Nanobody against a FadR-family transcriptional regulator: what each substitution does at the interface

The target is a DNA-binding transcriptional regulator of the FadR family, possibly only one domain of it, and the binder is a 116-residue nanobody. Everything here is computed, not measured: the poses are modelled, and each reported effect comes from how a structure prediction model rates the interface. Whether any of these designs binds in reality is unknown.

Target sequence: MSAEGVSALQAQMTALRAIAPARSGNVFEETIECLLQIIRLGIIPPGQRFPPERELADQLGISRATLREAISELQSAGWVNVRRGRGGGTFVTKSRAEAAAGDAGSGSGVSAGARTKRIDDSPGSGFSPEEVDDTLMWRKVIEIGIAEVAAAQDLTAAQRGQLASALDASRASDMASYRRLDSQLHLTWAQMTGSPSLVRSMVESRTRANKLLERIPMIEPNLVHSHEQHRHIHEAILAGDSEAARSAMAEHLDGTAALLRGFLAAPQ

Starting nanobody sequence: QVQLVESGGGLVQPGGRLRLSCAASGFTDDKYIVQWYRQSPGTERELVAAISIASGITDYGDSVKGRFTISRDNAKTTVYLEMNSLKPEDTATYYCSAFDRYKAYWGRGTQVTVSS

Here is the predicted structure of the unmutated complex.
């Protein structure tokens, strides 16, 4: 196995360890959300296989029976394909049925459909203004610091290639793949820090932020603007300019926060 | 101070046409995006259309593609929504919104009713 292949596998395992279901509430529903975040964040890319069920259950801290039930639900919703026999396993679908799964509800096959819900009026799925503010504040501290630290690293040629590939993939995304590839770009920045703790923090930041971002529609003008900001962050990191990386990330996150707050406020 | 003023709403028969206007004032440059949203009672807000003032890049909600056209007149700082082939399900309050990299703004809305 090449040095590049070993590094990519280690990064994937670090991200998998950062995701675990909460030990409260309905373990089955939390397992489904956890597996969806693994897929949505691109930790296991489309077409790639999850670890064997025993290993995955151990890493997630759940029973194999619970994991199997959750995988069955995700397969029914079109997120994974389970193949039996030699060379089998649980594979992320290359063409997720995210639009077709729009009716599945929040606990299984959460739809990527861009529907706005009133935060204060939605039973069991609302976001209080305090939760929004906390998420956005925490995200800003973590992700700005990650960009600053990533720019301070002495990156190898393989790491620079990983950054370029993540940026290119995000820029080439369509509406169906954008959120996953955007998440992978941010996770790649965190991986450049060399800190497993910062990777865990980015996974949590993206998990919480993506729940909010699902509430606003993606529109082409906003995507074009975001791609330009991502390019500026990327260039600052490659140049080793920690101050520019910090500033570029802050601008990106402040703009997203303003959009979220403006959209989540009801017109009065 | 930024202001967005919608106009052009009204009552129209199915298959009819309307043009909505959003007069935008108070912006210091052209680096903002204007969006139309709509909402019926008991439903969530739905994106209708969006346009970047600087670049002219547009986007549309799936339910209106091919029927609605968004355009801009930068000399008058006004964004238009041409609505053709109107259906009863297009009945809603239509809101103009703008985003300038720092803040989102909302107009007061204009009512469109499609009814025989």
């Amino acid at each position: 196995m090449s040095a590049e292949g070993v590094s990519a596998l280690q990064a994937q395992m670090t991200a998998l360890r950062a995701i675990a279901p909460a030990r409260s509430g309905n373990v089955f529903e939390e397992t489904i959300e956890c597996l969806l975040q693994i897929i949505r964040l691109g930790i296991i890319p489309p077409g790639q296989r999850f670890p064997p069920e025993r290993e995955l259950a151990d890493q997630l801290g759940i029973s194999r029976a619970t994991l199997r039930e959750a995988i069955s639900e995700l397969q029914s919703a079109g997120w994974v394909n389970v193949r039996r026999g030699r060379g089998g396993g649980t594979f992320v679908t290359k063409s997720r049925a995210e639009a077709a799964a729009g009716d599945a509800g929040s606990g299984s096959g959460v739809s990527a459909g861009a529907r706005t819900k009133r935060i204060d009026d939605s039973p069991g799925s609302g976001f209080s203004p305090e939760e929004v503010d906390d998420t956005l504040m925490w995200r800003k501290v973590i992700e700005i610091g990650i960009a600053e630290v990533a720019a301070a690293q002495d990156l190898t040629a393989a790491q620079r290639g990983q950054l370029a590939s993540a940026l290119d993939a995000s820029r080439a995304s369509d509406m169906a793949s954008y959120r996953r590839l955007d998440s992978q770009l941010h996770l790649t920045w965190a991986q450049m820090t060399g800190s497993p703790s910062l990777v865990r923090s980015m996974v949590e930041s993206r998990t919480r932020a993506n729940k909010l971002l699902e509430r606003i529609p993606m529109i082409e003008p906003n995507l074009v603007h975001s791609h330009e900001q991502h390019r500026h962050i990327h260039e600052a990191i490659l140049a080793g300019d920690s101050e520019a990386a910090r500033s570029a990330m802050a601008e990106h996150l402040d703009g997203t926060a303003a959009l979220l707050r403006g959209f989540l406020a009801a017109p009065q | 101070q930024v202001q967005l003023v919608e106009s052009g709403g009204g009552l129209v028969q199915p298959g009819g046409r309307l043009r909505l206007s959003c007069a935008a004032s108070g912006f210091t440059d052209d680096k903002y995006i204007v969006q139309w949203y709509r909402q019926s009672p008991g439903t969530e807000r739905e994106l209708v259309a969006a346009i970047s003032i600087a670049s002219g890049i547009t986007d549309y909600g799936d339910s209106v593609k091919g029927r609605f056209t968004i355009s801009r007149d930068n000399a008058k700082t006004t964004v238009y929504l041409e609505m053709n082939s109107l259906k009863p399900e297009d009945t809603a309050t239509y809101y103009c919104s703008a985003f300038d990299r720092y803040k989102a703004y909302w107009g007061r809305g204009t009512q469109v009713t499609v009814s025989s």

Residue numbers simply count along each chain, so they won't match standard antibody numbering.

The starting nanobody sits against two stretches of target helix, one around Glu220 to His225 and the other around Glu251 to Phe263, plus the loop residues Pro217 to Ile219. From CDR1, Ile33 touches Pro221 and Asn222, and Gln35 faces Ile219. From CDR2, Ala50 also meets Ile219, Ser52 sits on Pro221, Ile57 covers Glu220, Pro221 and Val224, and Asp59 hydrogen-bonds to the backbone of Glu220 while lying close to that residue's like charge. From CDR3, Phe99 rests on Gly255, Ala258 and Leu259, and Ala104 on Gly262. The framework takes part too: Tyr37 and Leu47 cover Pro217, Arg45 hydrogen-bonds to the backbone of Phe263, and Trp106 does the same to Gly262 while lying against Phe263 and Pro267.

The first mutant is Q35V. In the starting design, the binder's Gln35 lies in CDR1 against the target's Ile219. The calculation strongly favors this substitution, with a large predicted gain, so Val35 joins the baseline. Val35 itself makes only light contact with Ile219, but Arg45 now forms a salt bridge with Asp121, and Phe99 reaches Gly262 and Phe263. Tyr37 loses Pro217 and Ala104 loses Gly262. A likely reason is that a small nonpolar side chain suits the neighborhood of Ile219 better than a polar amide.

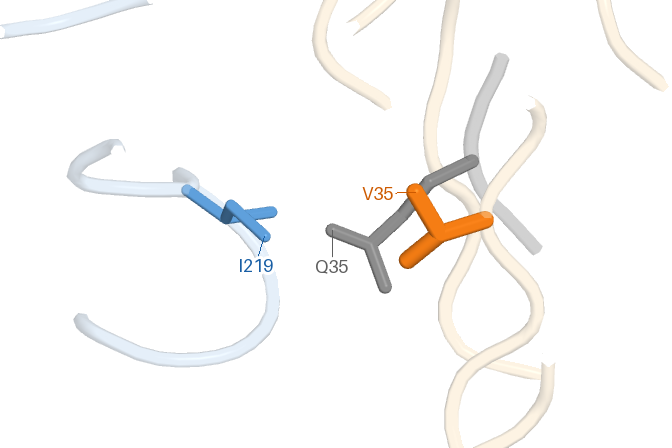
Close-up of Q35V, with the old side chain in gray, the new one in orange and the target's Ile219 in blue. Throughout, dashed lines are the polar contacts of just the one model drawn; some don't hold up in repeat predictions, and the text doesn't count them.

Next comes D59I, in CDR2. In the baseline, Asp59 forms a salt bridge with the target's Lys117, hydrogen-bonds to the backbone of Glu220 and lies against Glu220 as well. This mutant is predicted to impair binding severely, and the baseline stays as it was. The model no longer settles on a pose it trusts, so there are no new contacts to read. Isoleucine has neither the charge to pair with Lys117 nor a polar group for the hydrogen bond, which probably accounts for much of the loss.

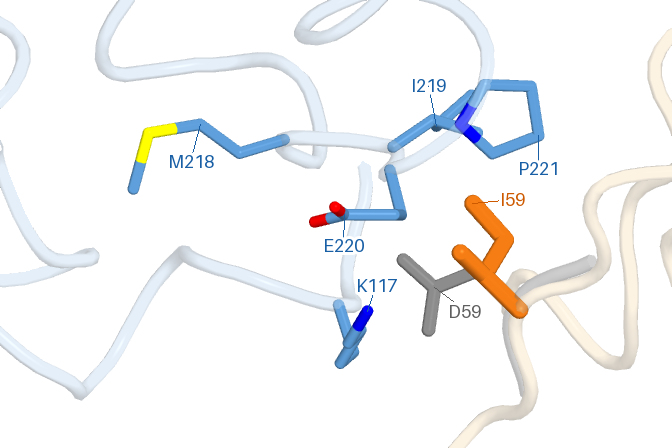
Close-up of D59I, laid onto the earlier design's pose, with Lys117, Met218, Ile219, Glu220 and Pro221 of the target.

One position earlier in CDR2 is T58I. The binder's Thr58 only grazes the target's Glu220 and Pro221. The substitution is expected to hurt, by a plain margin, and is not kept. Ile58 grazes the same two residues, so its own contacts don't explain the drop. The one listed change is elsewhere: the salt bridge between Arg45 and Asp121 disappears, which may contribute.

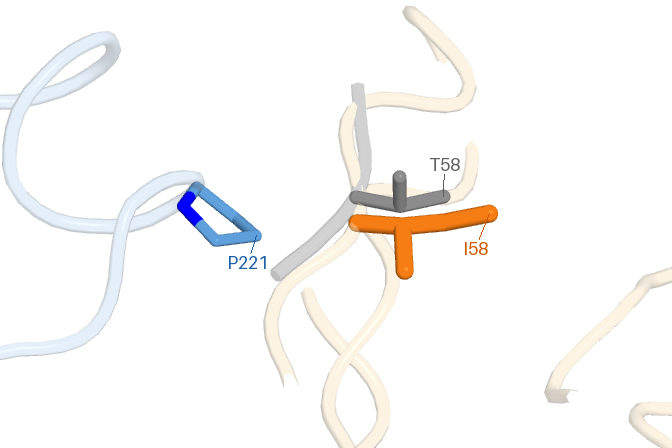
Close-up of T58I, with Pro221 of the target.

D59S returns to the aspartate that pairs with Lys117 and hydrogen-bonds to the backbone of Glu220, this time replacing it with a small polar residue. Is a polar group enough here? The calculation says no: the mutant is heavily disfavored, and Asp59 remains. Again no reliable pose emerges. Serine can still hydrogen-bond but carries no charge, so the negative charge itself seems to matter at this position.

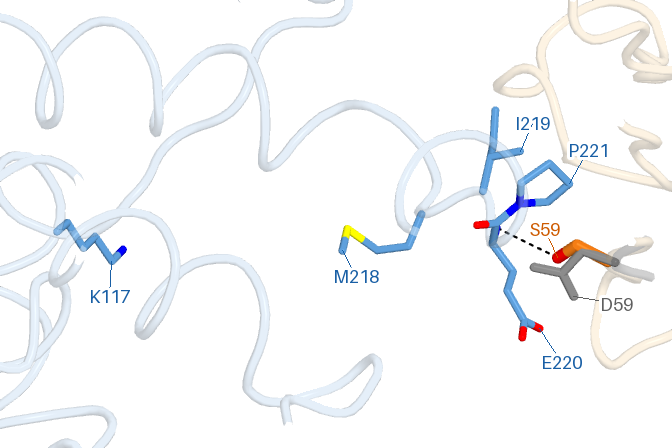
Close-up of D59S, with Lys117, Met218, Ile219, Glu220 and Pro221 of the target.

R101Y moves to CDR3. In the baseline, Arg101 lies against the target's Glu251, and its backbone hydrogen-bonds to the backbone of Gly255. The substitution is predicted to be beneficial, a clear step up, and the baseline now carries both Val35 and Tyr101. Tyr101 gives up those contacts and lies on His225 instead. Glu44 picks up Arg118, Ile119 and Asp120, whereas Ile33 loses Pro221 and Asn222, and Phe99 loses Gly262. The new pairing of two aromatic rings, Tyr101 and His225, is a plausible source of the gain, though the shifts elsewhere may share in it.

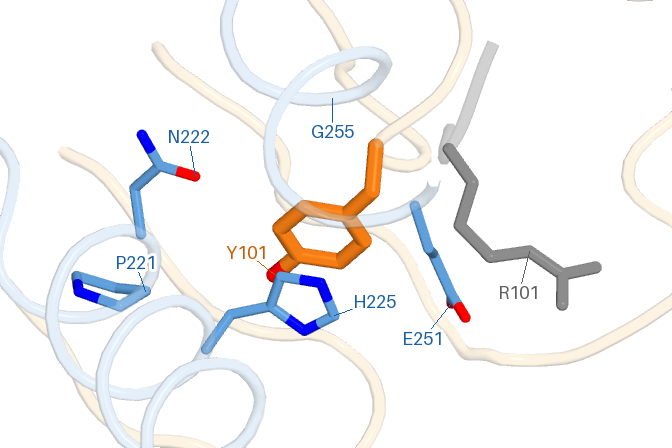
Close-up of R101Y, with Pro221, Asn222, His225, Glu251 and Gly255 of the target.

I57N changes a CDR2 residue that covers the target's Pro221 and Val224. Here the predicted effect is deleterious, plainly though not drastically, and Ile57 stays. Asn57 still sits near both residues but makes much weaker contact with them. The likely reason is polarity: an amide gains little from a proline and a valine, while isoleucine is at home there.

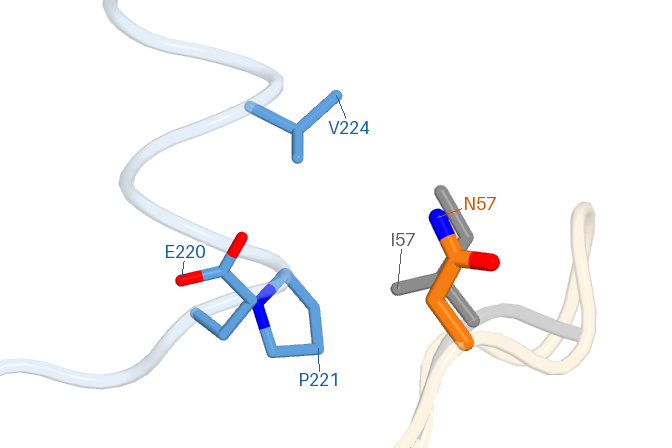
Close-up of I57N, with Glu220, Pro221 and Val224 of the target.

S97M, at the start of CDR3, replaces a small residue that only brushes the target's Phe263. The mutant is predicted to be neutral, so the baseline does not change. Met97 does make a fuller contact with Phe263, and Phe99 gains Gly255. Against that, Glu44 loses Asp120, Ala104 loses Phe263 and Trp106 loses Ile119. The gains and losses may simply cancel.

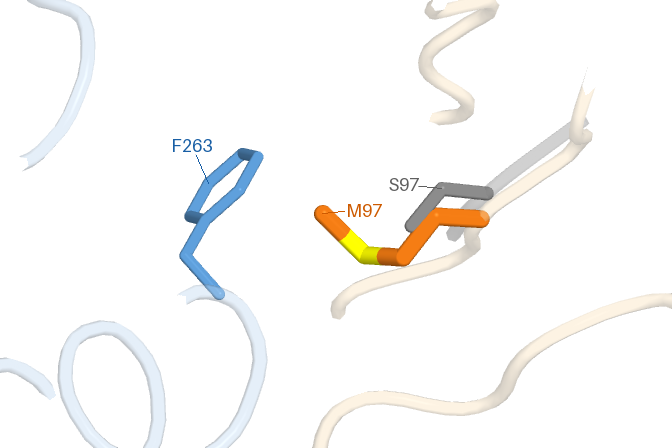
Close-up of S97M, with Phe263 of the target.

With S52N, attention turns to a CDR2 serine that sits on the target's Pro221. The calculation disfavors the change by a plain margin, and Ser52 is retained. Asn52 still touches Pro221 and no other contact is reported to shift, so the contacts don't explain the result. Asparagine is the larger side chain, which may be part of it.

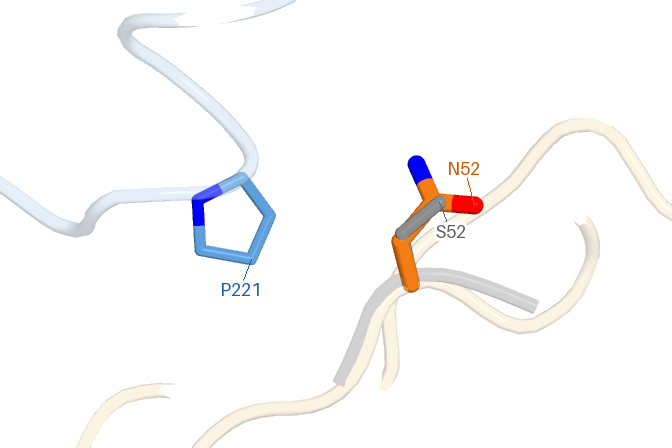
Close-up of S52N, with Pro221 of the target.

S52L puts a greasy side chain at the same spot over Pro221. On paper, leucine against proline looks reasonable. The mutant is nevertheless predicted to impair binding badly, and the baseline holds. The model can't place this complex with confidence, so any explanation is tentative, but the extra bulk is a reasonable suspect.

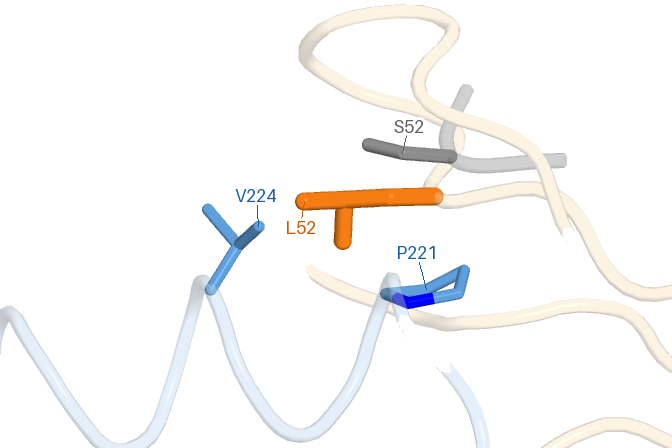
Close-up of S52L, with Pro221 and Val224 of the target.

S52P tries proline at that position, in place of the serine on Pro221. It is expected to hurt a great deal, and Ser52 stays. Once more there is no dependable pose. Proline is bulkier than serine and also restricts the backbone, and either property could be at fault.

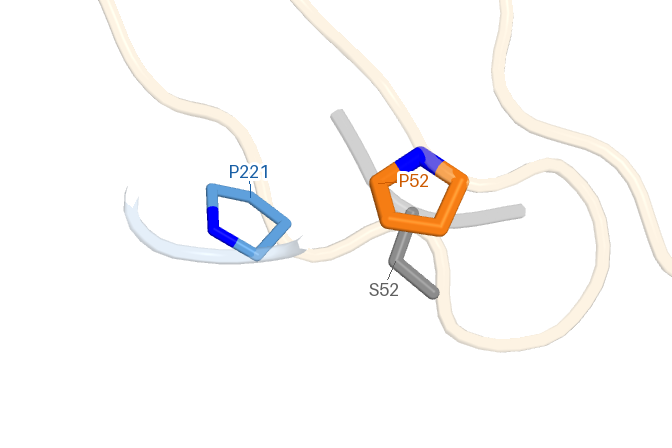
Close-up of S52P, with Pro221 of the target.

F99Y adds a hydroxyl group to the CDR3 phenylalanine that rests on the target's Ala258 and Leu259. The substitution is disfavored by the calculation, plainly but not severely, and Phe99 is kept. This is instructive, because Tyr99 keeps both contacts and adds a hydrogen bond to the backbone of Gly255. Ile33 also regains Pro221. On the other side, Tyr37 and Glu44 lose Ile119, the backbone hydrogen bond between Arg45 and Ile119 breaks, and Asp59 again lies near the like charge of Glu220. The added polar group probably costs more than its hydrogen bond returns.

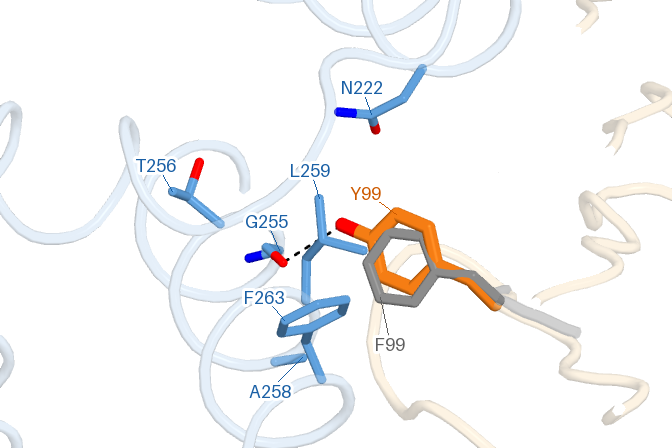
Close-up of F99Y, with Asn222, Gly255, Thr256, Ala258, Leu259 and Phe263 of the target.

F99W keeps an aromatic ring over Ala258 and Leu259 but makes it larger. The predicted effect is strongly deleterious, and the baseline is unchanged. Trp99 holds on to Leu259 but not Ala258. Ile33 regains Pro221 and Asn222, and Ala50 meets Ile219, yet the backbone hydrogen bonds from Arg45 to Ile119 and from Leu47 to Lys117 are both lost. The larger ring system may be too big to sit here without disturbing the framework side of the interface.

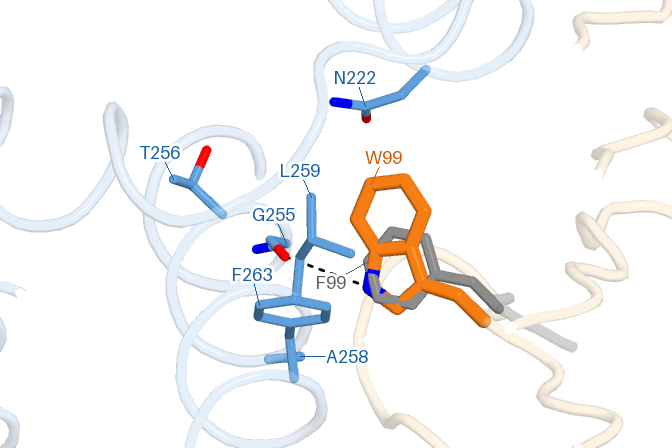
Close-up of F99W, with Asn222, Gly255, Thr256, Ala258, Leu259 and Phe263 of the target.

S52F places an aromatic ring where Ser52 touches Pro221. Rings often sit well on prolines, but this mutant is predicted to impair binding by a wide margin, and the serine remains. The model gives no pose worth interpreting. As with leucine, size is the likeliest objection.

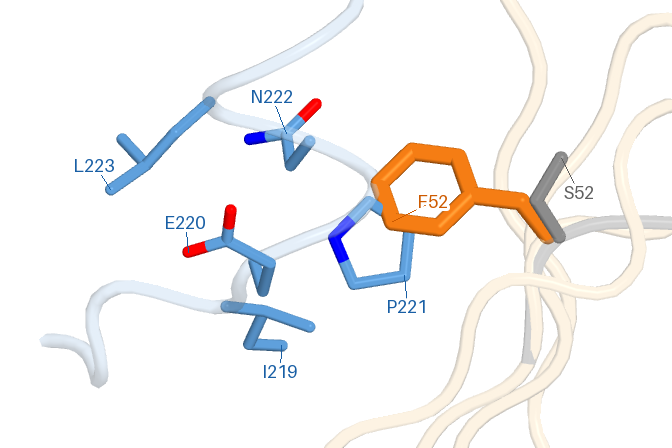
Close-up of S52F, laid onto the earlier design's pose, with Ile219, Glu220, Pro221, Asn222 and Leu223 of the target.

S52K tests a long, positively charged side chain on Pro221. It too is expected to hurt badly, and the baseline carries on with Ser52. Lys52 still touches Pro221, Ile33 regains Pro221 and Tyr95 reaches Pro267. However, Ile57 loses Val224, Ala104 loses Phe263 and Trp106 loses Ile119. A longer side chain may push neighboring contacts out of place.

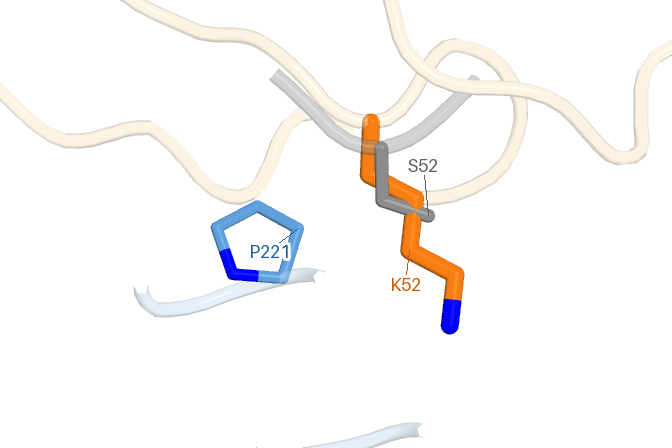
Close-up of S52K, with Pro221 of the target.

V35W goes back to CDR1, where the baseline's Val35 lies against Ile219. The calculation heavily disfavors the swap, so valine stays. Trp35 actually touches more of the target, reaching Ile219, Leu259 and Phe263, and Ile33 and Phe99 gain contacts as well. Meanwhile Tyr37 loses Ile119, and Glu44 loses both Arg118 and Ile119. Tryptophan is nonpolar enough for the spot, so its size is the probable problem.

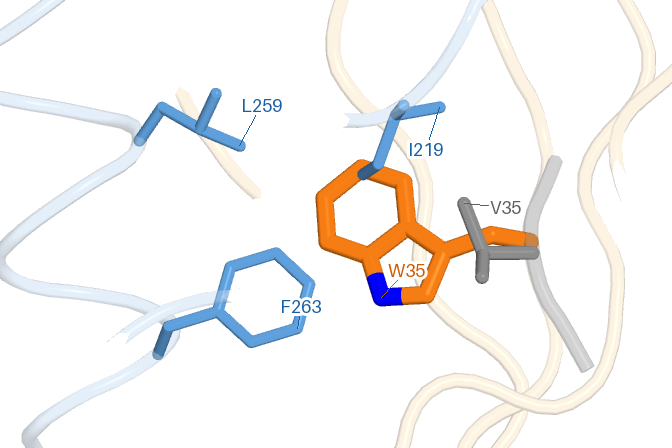
Close-up of V35W, with Ile219, Leu259 and Phe263 of the target.

F99L keeps the residue over Ala258 and Leu259 nonpolar but removes the ring. This mutant is predicted to be strongly deleterious, and Phe99 stays in place. Leu99 still touches Leu259 but no longer Ala258. Ile33 regains Pro221 and Asn222, and the backbone of Tyr101 hydrogen-bonds to that of Gly255, but Ser52 loses Pro221, Ala104 loses Phe263 and Trp106 loses Ile119. Leucine's lack of a flat aromatic face is a likely reason.

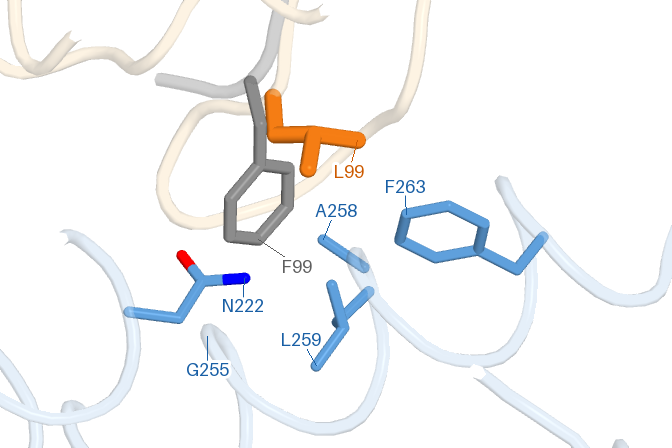
Close-up of F99L, with Asn222, Gly255, Ala258, Leu259 and Phe263 of the target.

The overall best design is therefore the starting nanobody with Q35V/R101Y. It is predicted to be far better than the start, though the model is only moderately confident in its interface.

Final nanobody sequence: QVQLVESGGGLVQPGGRLRLSCAASGFTDDKYIVVWYRQSPGTERELVAAISIASGITDYGDSVKGRFTISRDNAKTTVYLEMNSLKPEDTATYYCSAFDYYKAYWGRGTQVTVSS

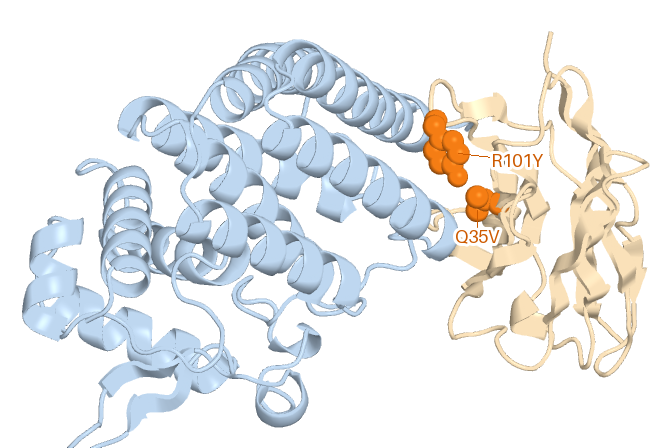
The whole final complex, with the target in pale blue, the binder in pale orange and the side chains that differ from the start as orange spheres.

What does this target want from a binder? For the patch around Ile219, the predictions favor a small nonpolar side chain at position 35: valine does far better than glutamine, and tryptophan fails despite touching more. Over Ala258 and Leu259, they favor phenylalanine at 99. Tyrosine costs something, while tryptophan and leucine cost much more, so both the ring and its size appear to matter.

On the Glu220 to His225 helix, the predictions favor a nonpolar residue at 57 to cover Pro221 and Val224, and serine at 52, where every larger replacement tried scores worse. Tyrosine at 101, next to His225, is preferred over arginine. Position 59 calls for a negative charge: neither isoleucine nor serine stands in for aspartate, which in the final model pairs with Arg115 and hydrogen-bonds to the backbone of Glu220. Position 97 looks tolerant, at least of methionine, and threonine at 58 is better left alone, although the contacts give little reason why.

The framework contributes as well, with Tyr37, Glu44, Arg45, Leu47 and Trp106 all touching the target in the final model. None of them was varied, so their importance is inferred from contacts alone. The main thing to avoid is judging a substitution by the contacts it adds: F99Y gains a hydrogen bond and V35W gains nonpolar contacts, yet both are predicted to weaken binding.